# Editing a minibinder against Phasin protein

The target is Phasin protein.

Target sequence: MALDLTHTASIFKTDILSAVKNVTSKDLPAAAGFAQSQLQSLAQQSALVAGMIEANAFTPAEQIFYLDGLEQMAKGFAQTVIQVIEIEIEKLINAVVSAIYDAINSVAGVALVAPRVTA

Starting binder sequence: MSKKDKEKKELKKKFLKELLDDAQYLLQDALIQLIKELKSGDDEYVEIVKQIISQLIKIMKPLEKELEKV

Backbone model:
């Protein structure tokens, strides 16, 4: 694995925050402590999954399992953000998931297709 | 087992350990948040935090099993 986990996680965190800003026109407040914890965890988990995909270390079933996990955590993050920044949840979920997949694709050199959520 | 297979096994073991550690940290924060929101009476936020706790437990159980295999 050639990826620096700390640097890769910072890329995911930046990209997720940009997705939130693009959809909401707002920054995530620092005082939203649990949402910030979710963001940090989502970024780290995304970086870990991306590193394994880059190394071709997953079976297809494992890749599906861990990508589904990222999607569920992204949905949870979006739900928490709604409590802080009143917005449409479907738009936010899709933006966060798309940002994660785009960053995975870039970091791991693959072309995974992000799922689209309809609420 | 080839050198590549050993490297992939060690990568998977490191991945599972780091993911489990991260999930445990977030679970602690989620439990703290649950207590806070129960006191405030924000029923909608309580349900959101419960869903996150449930998802974390679902992630952690298979991760623990996979670590035992590796």
């Amino acid at each position: 694995m050639a990826l620096d986990l700390t640097h890769t996680a910072s890329i995911f965190k930046t990209d997720i925050l940009s997705a939130v800003k693009n959809v909401t026109s707002k920054d995530l407040p620092a005082a939203a402590g649990f949402a910030q914890s979710q963001l940090q965890s989502l970024a780290q988990q995304s970086a870990l999954v991306a590193g394994m995909i880059e190394a071709n270390a997953f079976t297809p079933a494992e890749q599906i399992f861990y990508l589904d996990g990222l999607e569920q955590m992204a949905k949870g993050f979006a739900q928490t953000v709604i409590q802080v920044i009143e917005i449409e949840i479907e738009k936010l979920i899709n933006a966060v998931v798309s940002a994660i997949y785009d960053a995975i694709n870039s970091v791991a050199g693959v072309a995974l297709v992000a799922p689209r959520v309809t609420a | 087992m080839s050198k590549k297979d050993k490297e992939k096994k060690e990568l998977k073991k490191k991945f599972l350990k780091e993911l489990l550690d991260d999930a445990q940290y977030l679970l602690q924060d989620a439990l703290i948040q649950l207590i806070k929101e129960l006191k405030s009476g924000d029923d909608e936020y309580v349900e959101i935090v419960k869903q996150i706790i449930s998802q974390l437990i679902k992630i952690m159980k298979p991760l623990e099993k996979e670590l035992e295999k590796v």

Every structure and binding outcome described here is computed, and none has been measured.

## Leu16Phe, Lys17Gly, Tyr45Phe and Ile59Tyr

As far as binding the target goes, Leu16Phe, Lys17Gly, Tyr45Phe and Ile59Tyr together are predicted to be beneficial. In the binder's first helix, Phe16 only grazes target Tyr66, which Leu16 packed against, and position 17 has no steady contact before or after. In the second helix, position 45 moves from target Thr80 and Gln83 to Phe34. Position 59 leaves target Met73 to lie against Gln45 and Tyr66, its new hydroxyl group allowing a hydrogen bond to Gln45.

No single edit can take the credit. All four carry forward, and this mutant becomes the current lead.

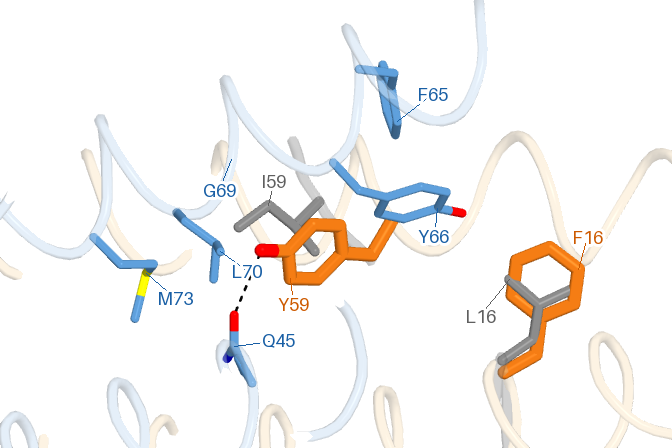
Ile59Tyr and Leu16Phe with target Gln45, Phe65, Tyr66 and Met73, showing old side chains in gray, new ones in orange and target residues in blue. In every panel, a dashed line is a polar contact in that particular model; only those that persist from model to model count as bonds in the text.

## Val49Lys

Bearing the Val49Lys substitution, the binder is predicted to bind the target much less strongly, and no reliable complex emerges. Binder Val49, in the second helix, has no steady target contact, so the contacts do not explain the loss. A long, charged side chain may disturb the binder's own packing.

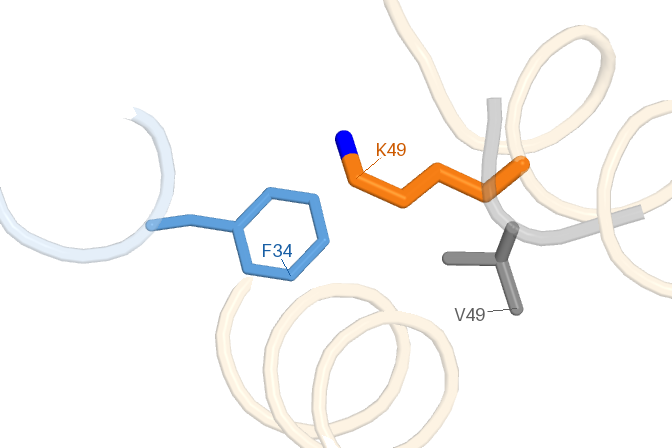
Val49Lys laid onto the earlier design's pose, with target Phe34.

## Lys8Ser, Glu18Phe, Asp29Ser and Ala30Val

Provided Lys8Ser, Glu18Phe, Asp29Ser and Ala30Val are present, the binder's hold on the target is expected to loosen sharply. All four sit in the first helix. In the current lead, Lys8 hydrogen-bonds to the backbone of target Asn56, Glu18 rests on target Leu48, Asp29 hydrogen-bonds to target Ser37, and Ala30 meets target Phe34. The mutant's placement is uncertain, and the blame cannot be divided among its edits.

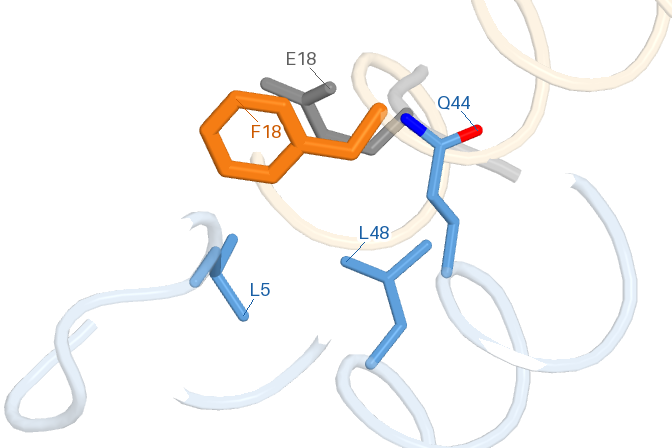
Glu18Phe with target Leu5, Gln44 and Leu48.

## Phe16Gln

For predicted binding, Phe16Gln is highly detrimental, leaving no dependable pose. Binder Phe16 only brushes target Tyr66, so that contact alone hardly accounts for the drop. Both leucine and phenylalanine support a modelled complex, which suggests that this position needs a hydrophobic side chain, perhaps partly to hold the binder's helices together.

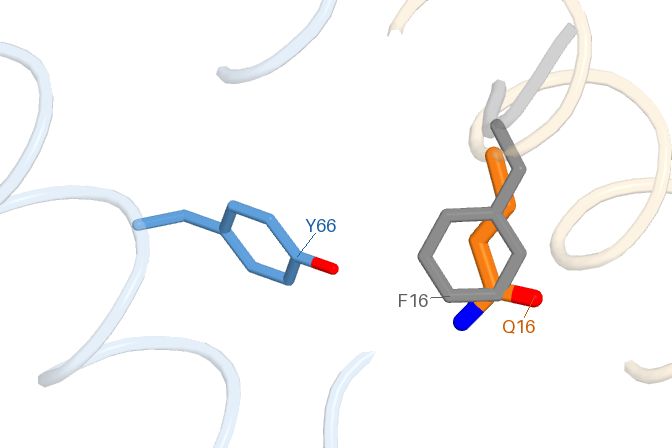
Phe16Gln with target Tyr66.

## Leu19Trp

With the Leu19Trp substitution, the binder is predicted to bind far less strongly. Like the leucine, Trp19 lies against target Gln45 and Tyr66, and it adds a hydrogen bond to Gln45 that involves the backbone. Binder Tyr59, however, stops packing against that glutamine. The large, rigid indole may crowd the site, and the extra bond does not save the mutant.

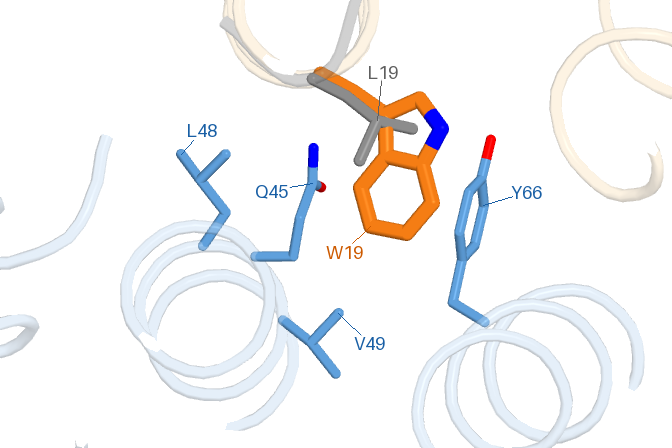
Leu19Trp with target Gln45, Leu48, Val49 and Tyr66.

## Ala30Arg

Once Ala30Arg is present, the binder's modelled hold loosens greatly, and its position on the target becomes uncertain. Binder Ala30 sets a lone methyl group against target Phe34. Arginine probably brings too much length and charge to this snug, nonpolar contact.

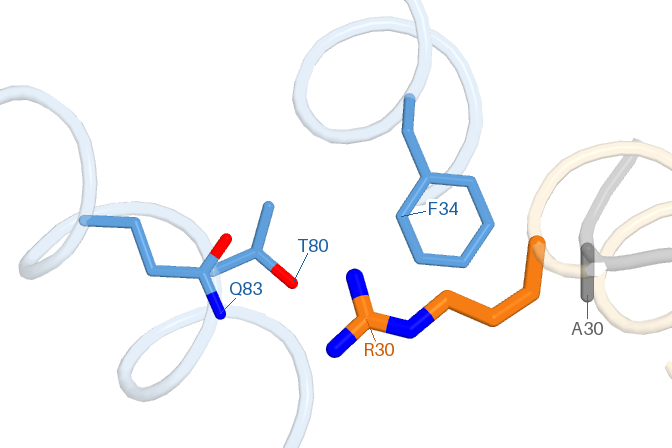
Ala30Arg with target Phe34, Thr80 and Gln83.

## Glu18Asp

As far as predicted binding goes, Glu18Asp is about neutral. Binder Asp18 rests on target Leu48 just as the glutamate does, with the same charge on a shorter side chain. The extra reach seems unnecessary, but shortening it gains nothing, so the current lead keeps Glu18.

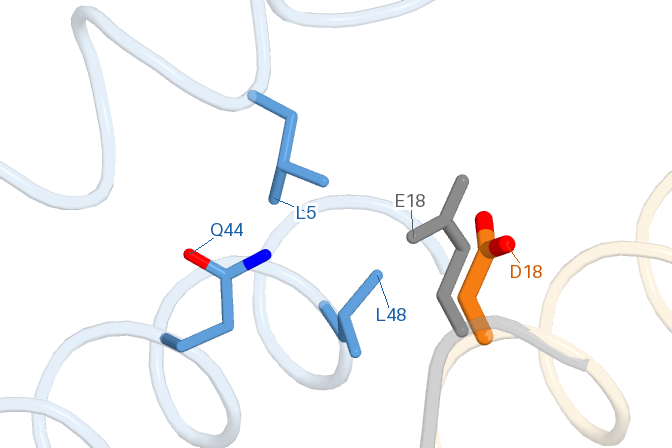
Glu18Asp with target Leu5, Gln44 and Leu48.

## Phe15Leu

Bearing Phe15Leu, the binder is expected to bind much less strongly and has no trustworthy pose. The ring of binder Phe15 sits in a hydrophobic patch formed by target Leu48, Val49, Met52, Phe58 and Tyr66. Leucine is also nonpolar, but it is smaller and lacks a flat aromatic face, so it probably cannot fill the same space.

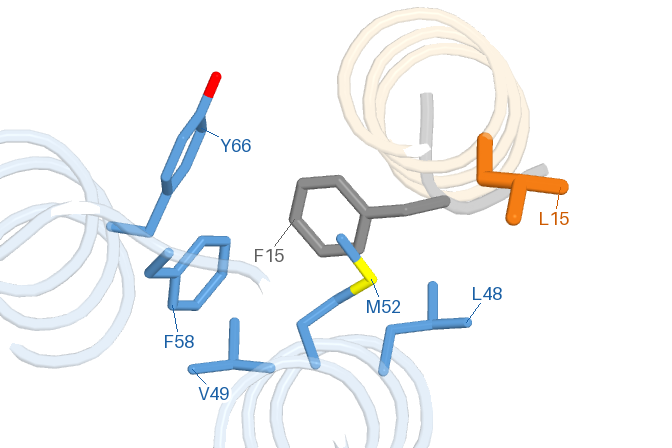
Phe15Leu with target Leu48, Val49, Met52, Phe58 and Tyr66.

## Ala30Trp

Provided Ala30Trp is present, the binder's predicted hold weakens severely, with no convincing complex. Tryptophan might seem a natural partner for target Phe34, which binder Ala30 touches. Yet it fares badly, as arginine does, suggesting that room is the constraint here whether or not the side chain is charged.

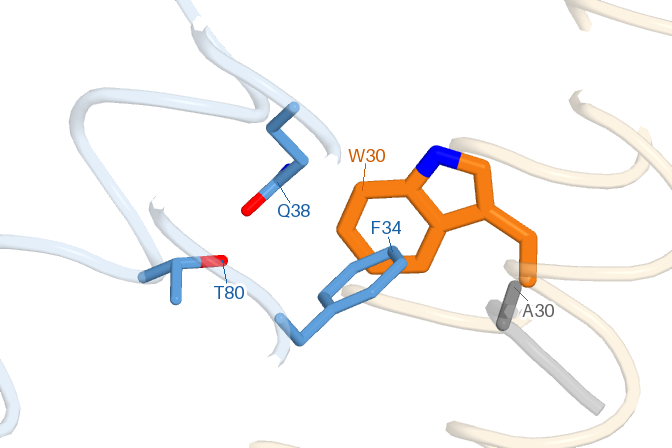
Ala30Trp laid onto the earlier design's pose, with target Phe34, Gln38 and Thr80.

## Gln33Met

Where binding is concerned, Gln33Met is predicted to be detrimental. Position 33, in the binder's first helix, lies against target Phe34 as either residue, so the contacts leave the decline unexplained. Making this side chain more hydrophobic does not help, even beside an aromatic ring, and Gln33 stays.

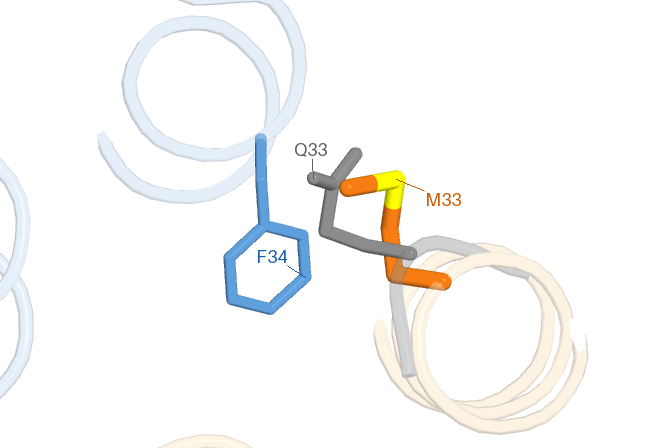
Gln33Met with target Phe34.

## Leu26Asp, Ile48Asn, Gln51His and Gln55Asn

Carrying Leu26Asp, Ile48Asn, Gln51His and Gln55Asn, the binder is predicted to bind far less strongly and cannot be placed reliably. In the current lead, Leu26 covers target Ser37, Gln38 and Ser41. Along the binder's second helix, Ile48 meets target Gln79, Gln51 hydrogen-bonds to the backbone of target Gln72, and Gln55 touches target Gln72 and Met73. Burying an aspartate in place of Leu26 could be costly, but that edit is not tested alone.

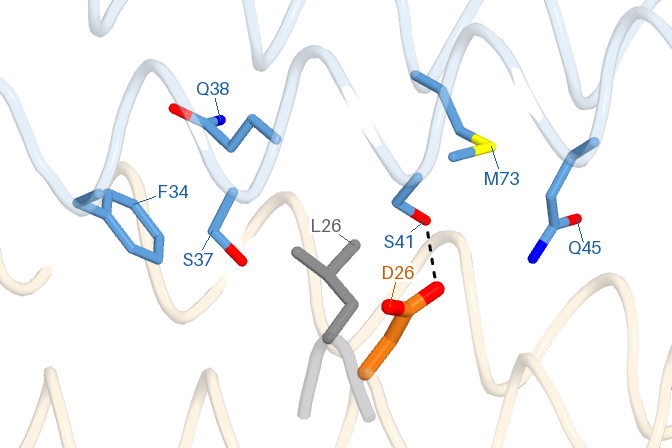
Leu26Asp with target Phe34, Ser37, Gln38 and Ser41.

## Lys8Met, Leu19Ile, Asp42Glu and Ile48Val

With Lys8Met, Leu19Ile, Asp42Glu and Ile48Val in place, the binder's hold is expected to slacken greatly, and no credible pose remains. Methionine lacks the amine with which Lys8 can bond to the backbone of target Asn56. Isoleucine reshapes the side chain facing target Gln45 and Tyr66, and valine shortens the one facing target Gln79. Binder Asp42, in a loop, only skims target Gln83. The edits look mostly conservative, but any of them could contribute.

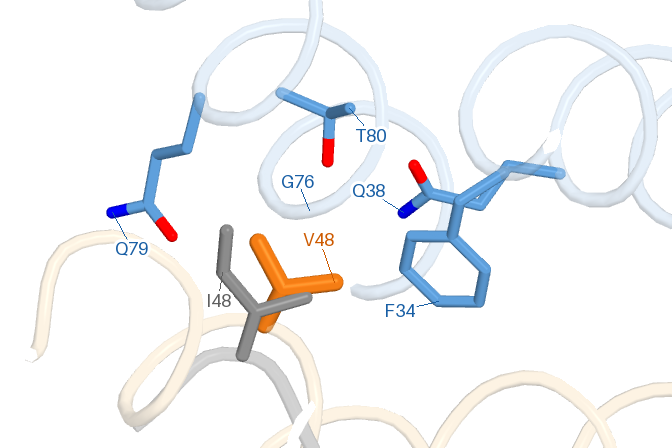
Ile48Val with target Phe34, Gly76, Gln79 and Thr80.

## Leu19Met

As far as binding the target goes, Leu19Met is predicted to be beneficial. Binder Met19 keeps the contacts with target Gln45 and Tyr66 and also reaches target Leu48. Its slim, flexible chain may fit where bulky tryptophan does poorly.

Other binder residues adjust. Phe16 settles against target Tyr66, Asp22 against target Gln45, and Phe45 shifts from target Phe34 to Gln83, while Tyr59 stops packing against target Gln45 and Tyr66. This mutant becomes the current lead.

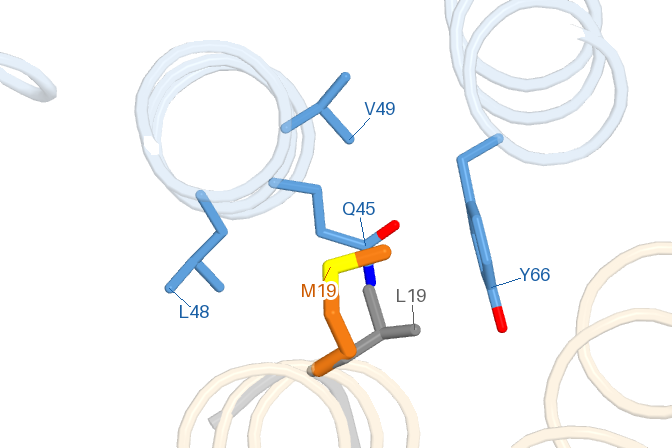
Leu19Met with target Gln45, Leu48, Val49 and Tyr66.

## Glu7Asp, Met19Glu, Leu26Ile and Gln33Asn

Bearing Glu7Asp, Met19Glu, Leu26Ile and Gln33Asn, the binder is predicted to bind much less strongly, with its pose in doubt. Binder Glu7 has no steady contact to lose. The other edits put a charge beside target Leu48 and Tyr66, move a branch point beside target Ser37, Gln38 and Ser41, and shorten a side chain facing target Phe34. The charge at 19 is a plausible culprit, though its effect is not isolated.

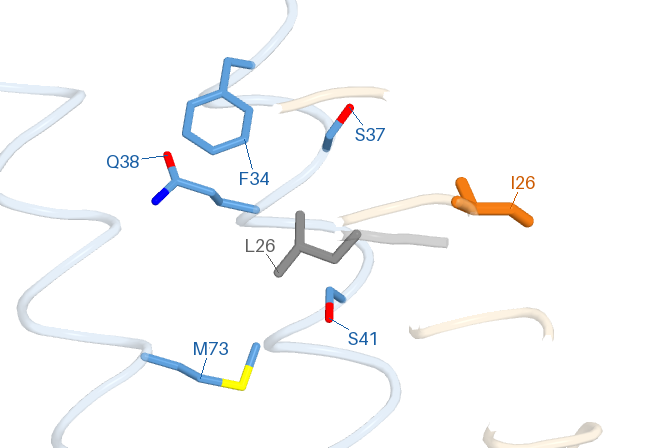
Leu26Ile laid onto the earlier design's pose, with target Phe34, Ser37, Gln38 and Ser41.

## Leu11Val, Lys12His, Asp29Val and Gln51Ile

Provided Leu11Val, Lys12His, Asp29Val and Gln51Ile are present, the binder's computed hold loosens sharply. Val11 only grazes target Met52, where leucine packed against it. His12 keeps its contact with Met52 and bonds to the backbone of target Ala57, but the lysine's salt bridge to target Glu62 is gone. Val29 still touches target Phe34 but cannot make the aspartate's hydrogen bond to target Ser37. Position 51 stays barely within reach of target Gln79.

Elsewhere, binder Tyr59 loses target Phe65 and Asp68. The losses appear to outweigh the new contacts, although no one edit can be blamed.

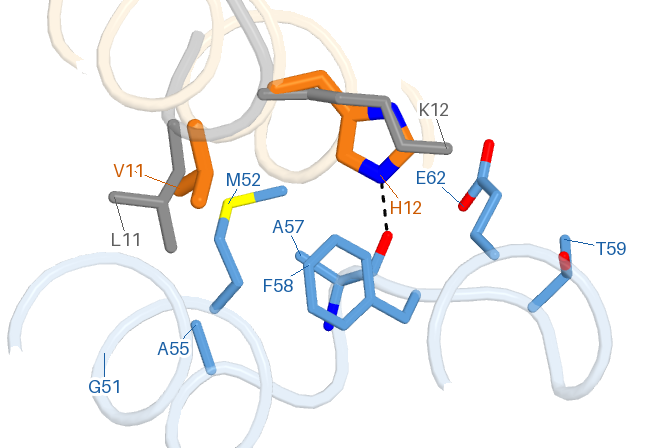
Lys12His and Leu11Val with target Met52, Ala57, Phe58 and Glu62.

## Gln33Glu

In terms of predicted binding, Gln33Glu is strongly detrimental and yields no reliable complex. Glutamate has nearly the shape of binder Gln33 but places a negative charge against the ring of target Phe34. Since methionine also falls short, the position may prefer a side chain that is polar yet uncharged.

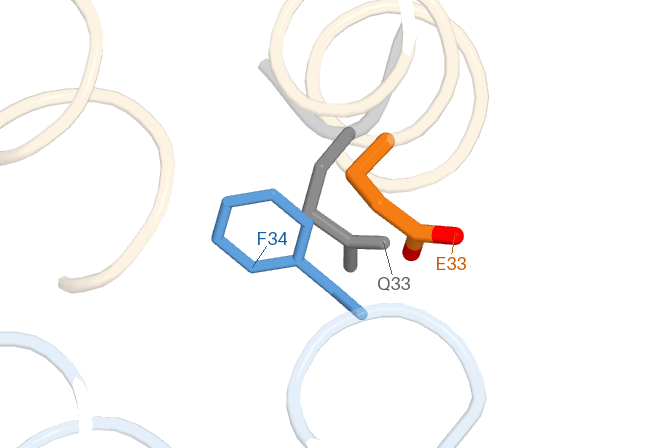
Gln33Glu with target Phe34.

## Leu63Thr

With the Leu63Thr substitution, the binder is expected to bind far less strongly, and its placement is unclear. Binder Leu63, late in the second helix, leans on target Tyr66. Threonine offers less nonpolar surface and is less at home in a helix, which may matter here because it directly follows the binder's Pro62.

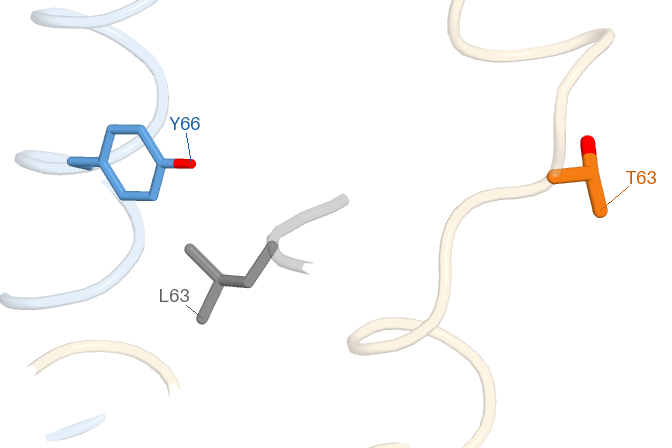
Leu63Thr laid onto the earlier design's pose, with target Tyr66.

## Pro62Ile

Once Pro62Ile is present, the binder's hold on the target is predicted to tighten greatly. Both residues lie against target Phe65, but isoleucine offers a larger hydrophobic side chain and restores the backbone NH that proline lacks. A steadier second helix is a plausible reason for the gain.

Binder Tyr59 returns to target Tyr66, giving up target Asp68 and Gly69, and binder Asp29 leaves target Phe34. This mutant becomes the current lead.

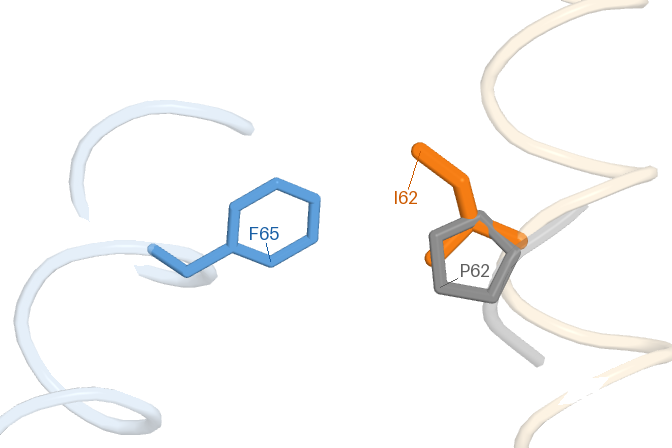
Pro62Ile with target Phe65.

## Leu63Thr alongside Ile62

As far as predicted binding goes, Leu63Thr is now about neutral. Binder Thr63 trades the leucine's packing against target Tyr66 for a hydrogen bond to it. Binder Met19 gains contact with that tyrosine, while binder Tyr59 leaves it and bonds to target Asp68.

The only difference from the earlier Leu63Thr mutant is Ile62, so a helix freed of proline may absorb the edit more easily. The current lead keeps Leu63.

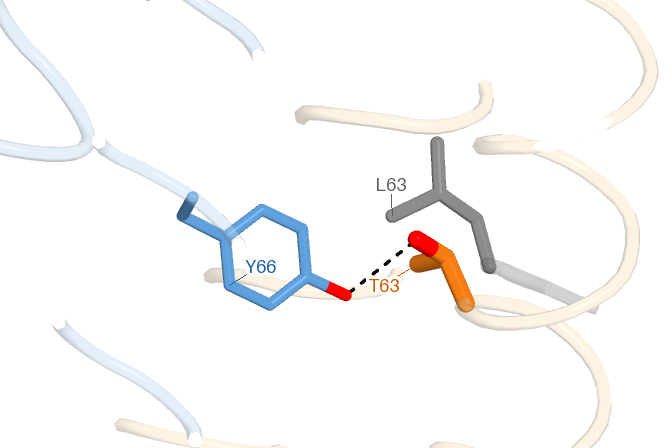
Leu63Thr with target Tyr66.

## The best design

The best design carries Leu16Phe, Lys17Gly, Leu19Met, Tyr45Phe, Ile59Tyr and Pro62Ile. It is predicted to bind far better than the starting binder, and its interface is modelled with confidence.

Final binder sequence: MSKKDKEKKELKKKFFGEMLDDAQYLLQDALIQLIKELKSGDDEFVEIVKQIISQLIKYMKILEKELEKV

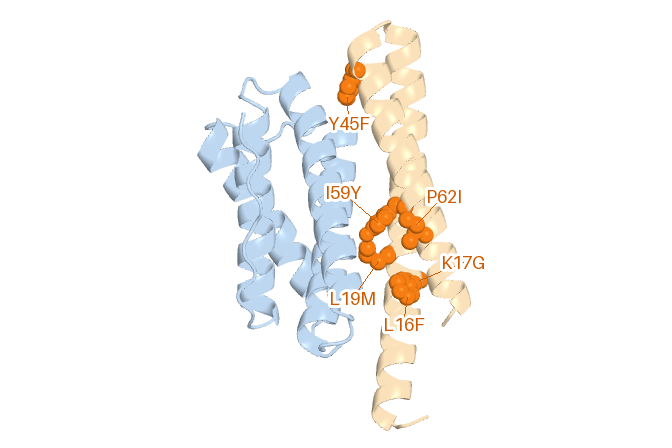
The whole final complex, with the target in pale blue, the binder in pale orange and side chains that differ from the start as orange spheres.

## What the target wants from a binder

The predictions favor a hydrophobic core around target Leu48, Met52, Phe58 and Tyr66, supplied by an aromatic ring at binder position 15, a nonpolar residue at 16 and flexible methionine at 19. Beside it, target Phe65 and Tyr66 take binder Tyr59, Ile62 and Leu63, with isoleucine much preferred to proline at 62. At target Phe34, they favor small alanine at binder position 30 and neutral glutamine at 33.

The best model also retains Leu26 against target Ser37, Gln38 and Ser41, and a set of polar links: binder Lys8 to the backbone of target Asn56, Lys12 to target Glu62, Asp22 to target Ser41 and Gln45, and Asp29 to target Ser37. None of these binder residues is edited alone, so their individual worth is uncertain.

The predictions disfavor a smaller side chain at binder position 15, glutamine at 16, tryptophan at 19, bulk at 30, methionine or negative charge at 33, lysine at 49, and threonine at 63 when proline precedes it.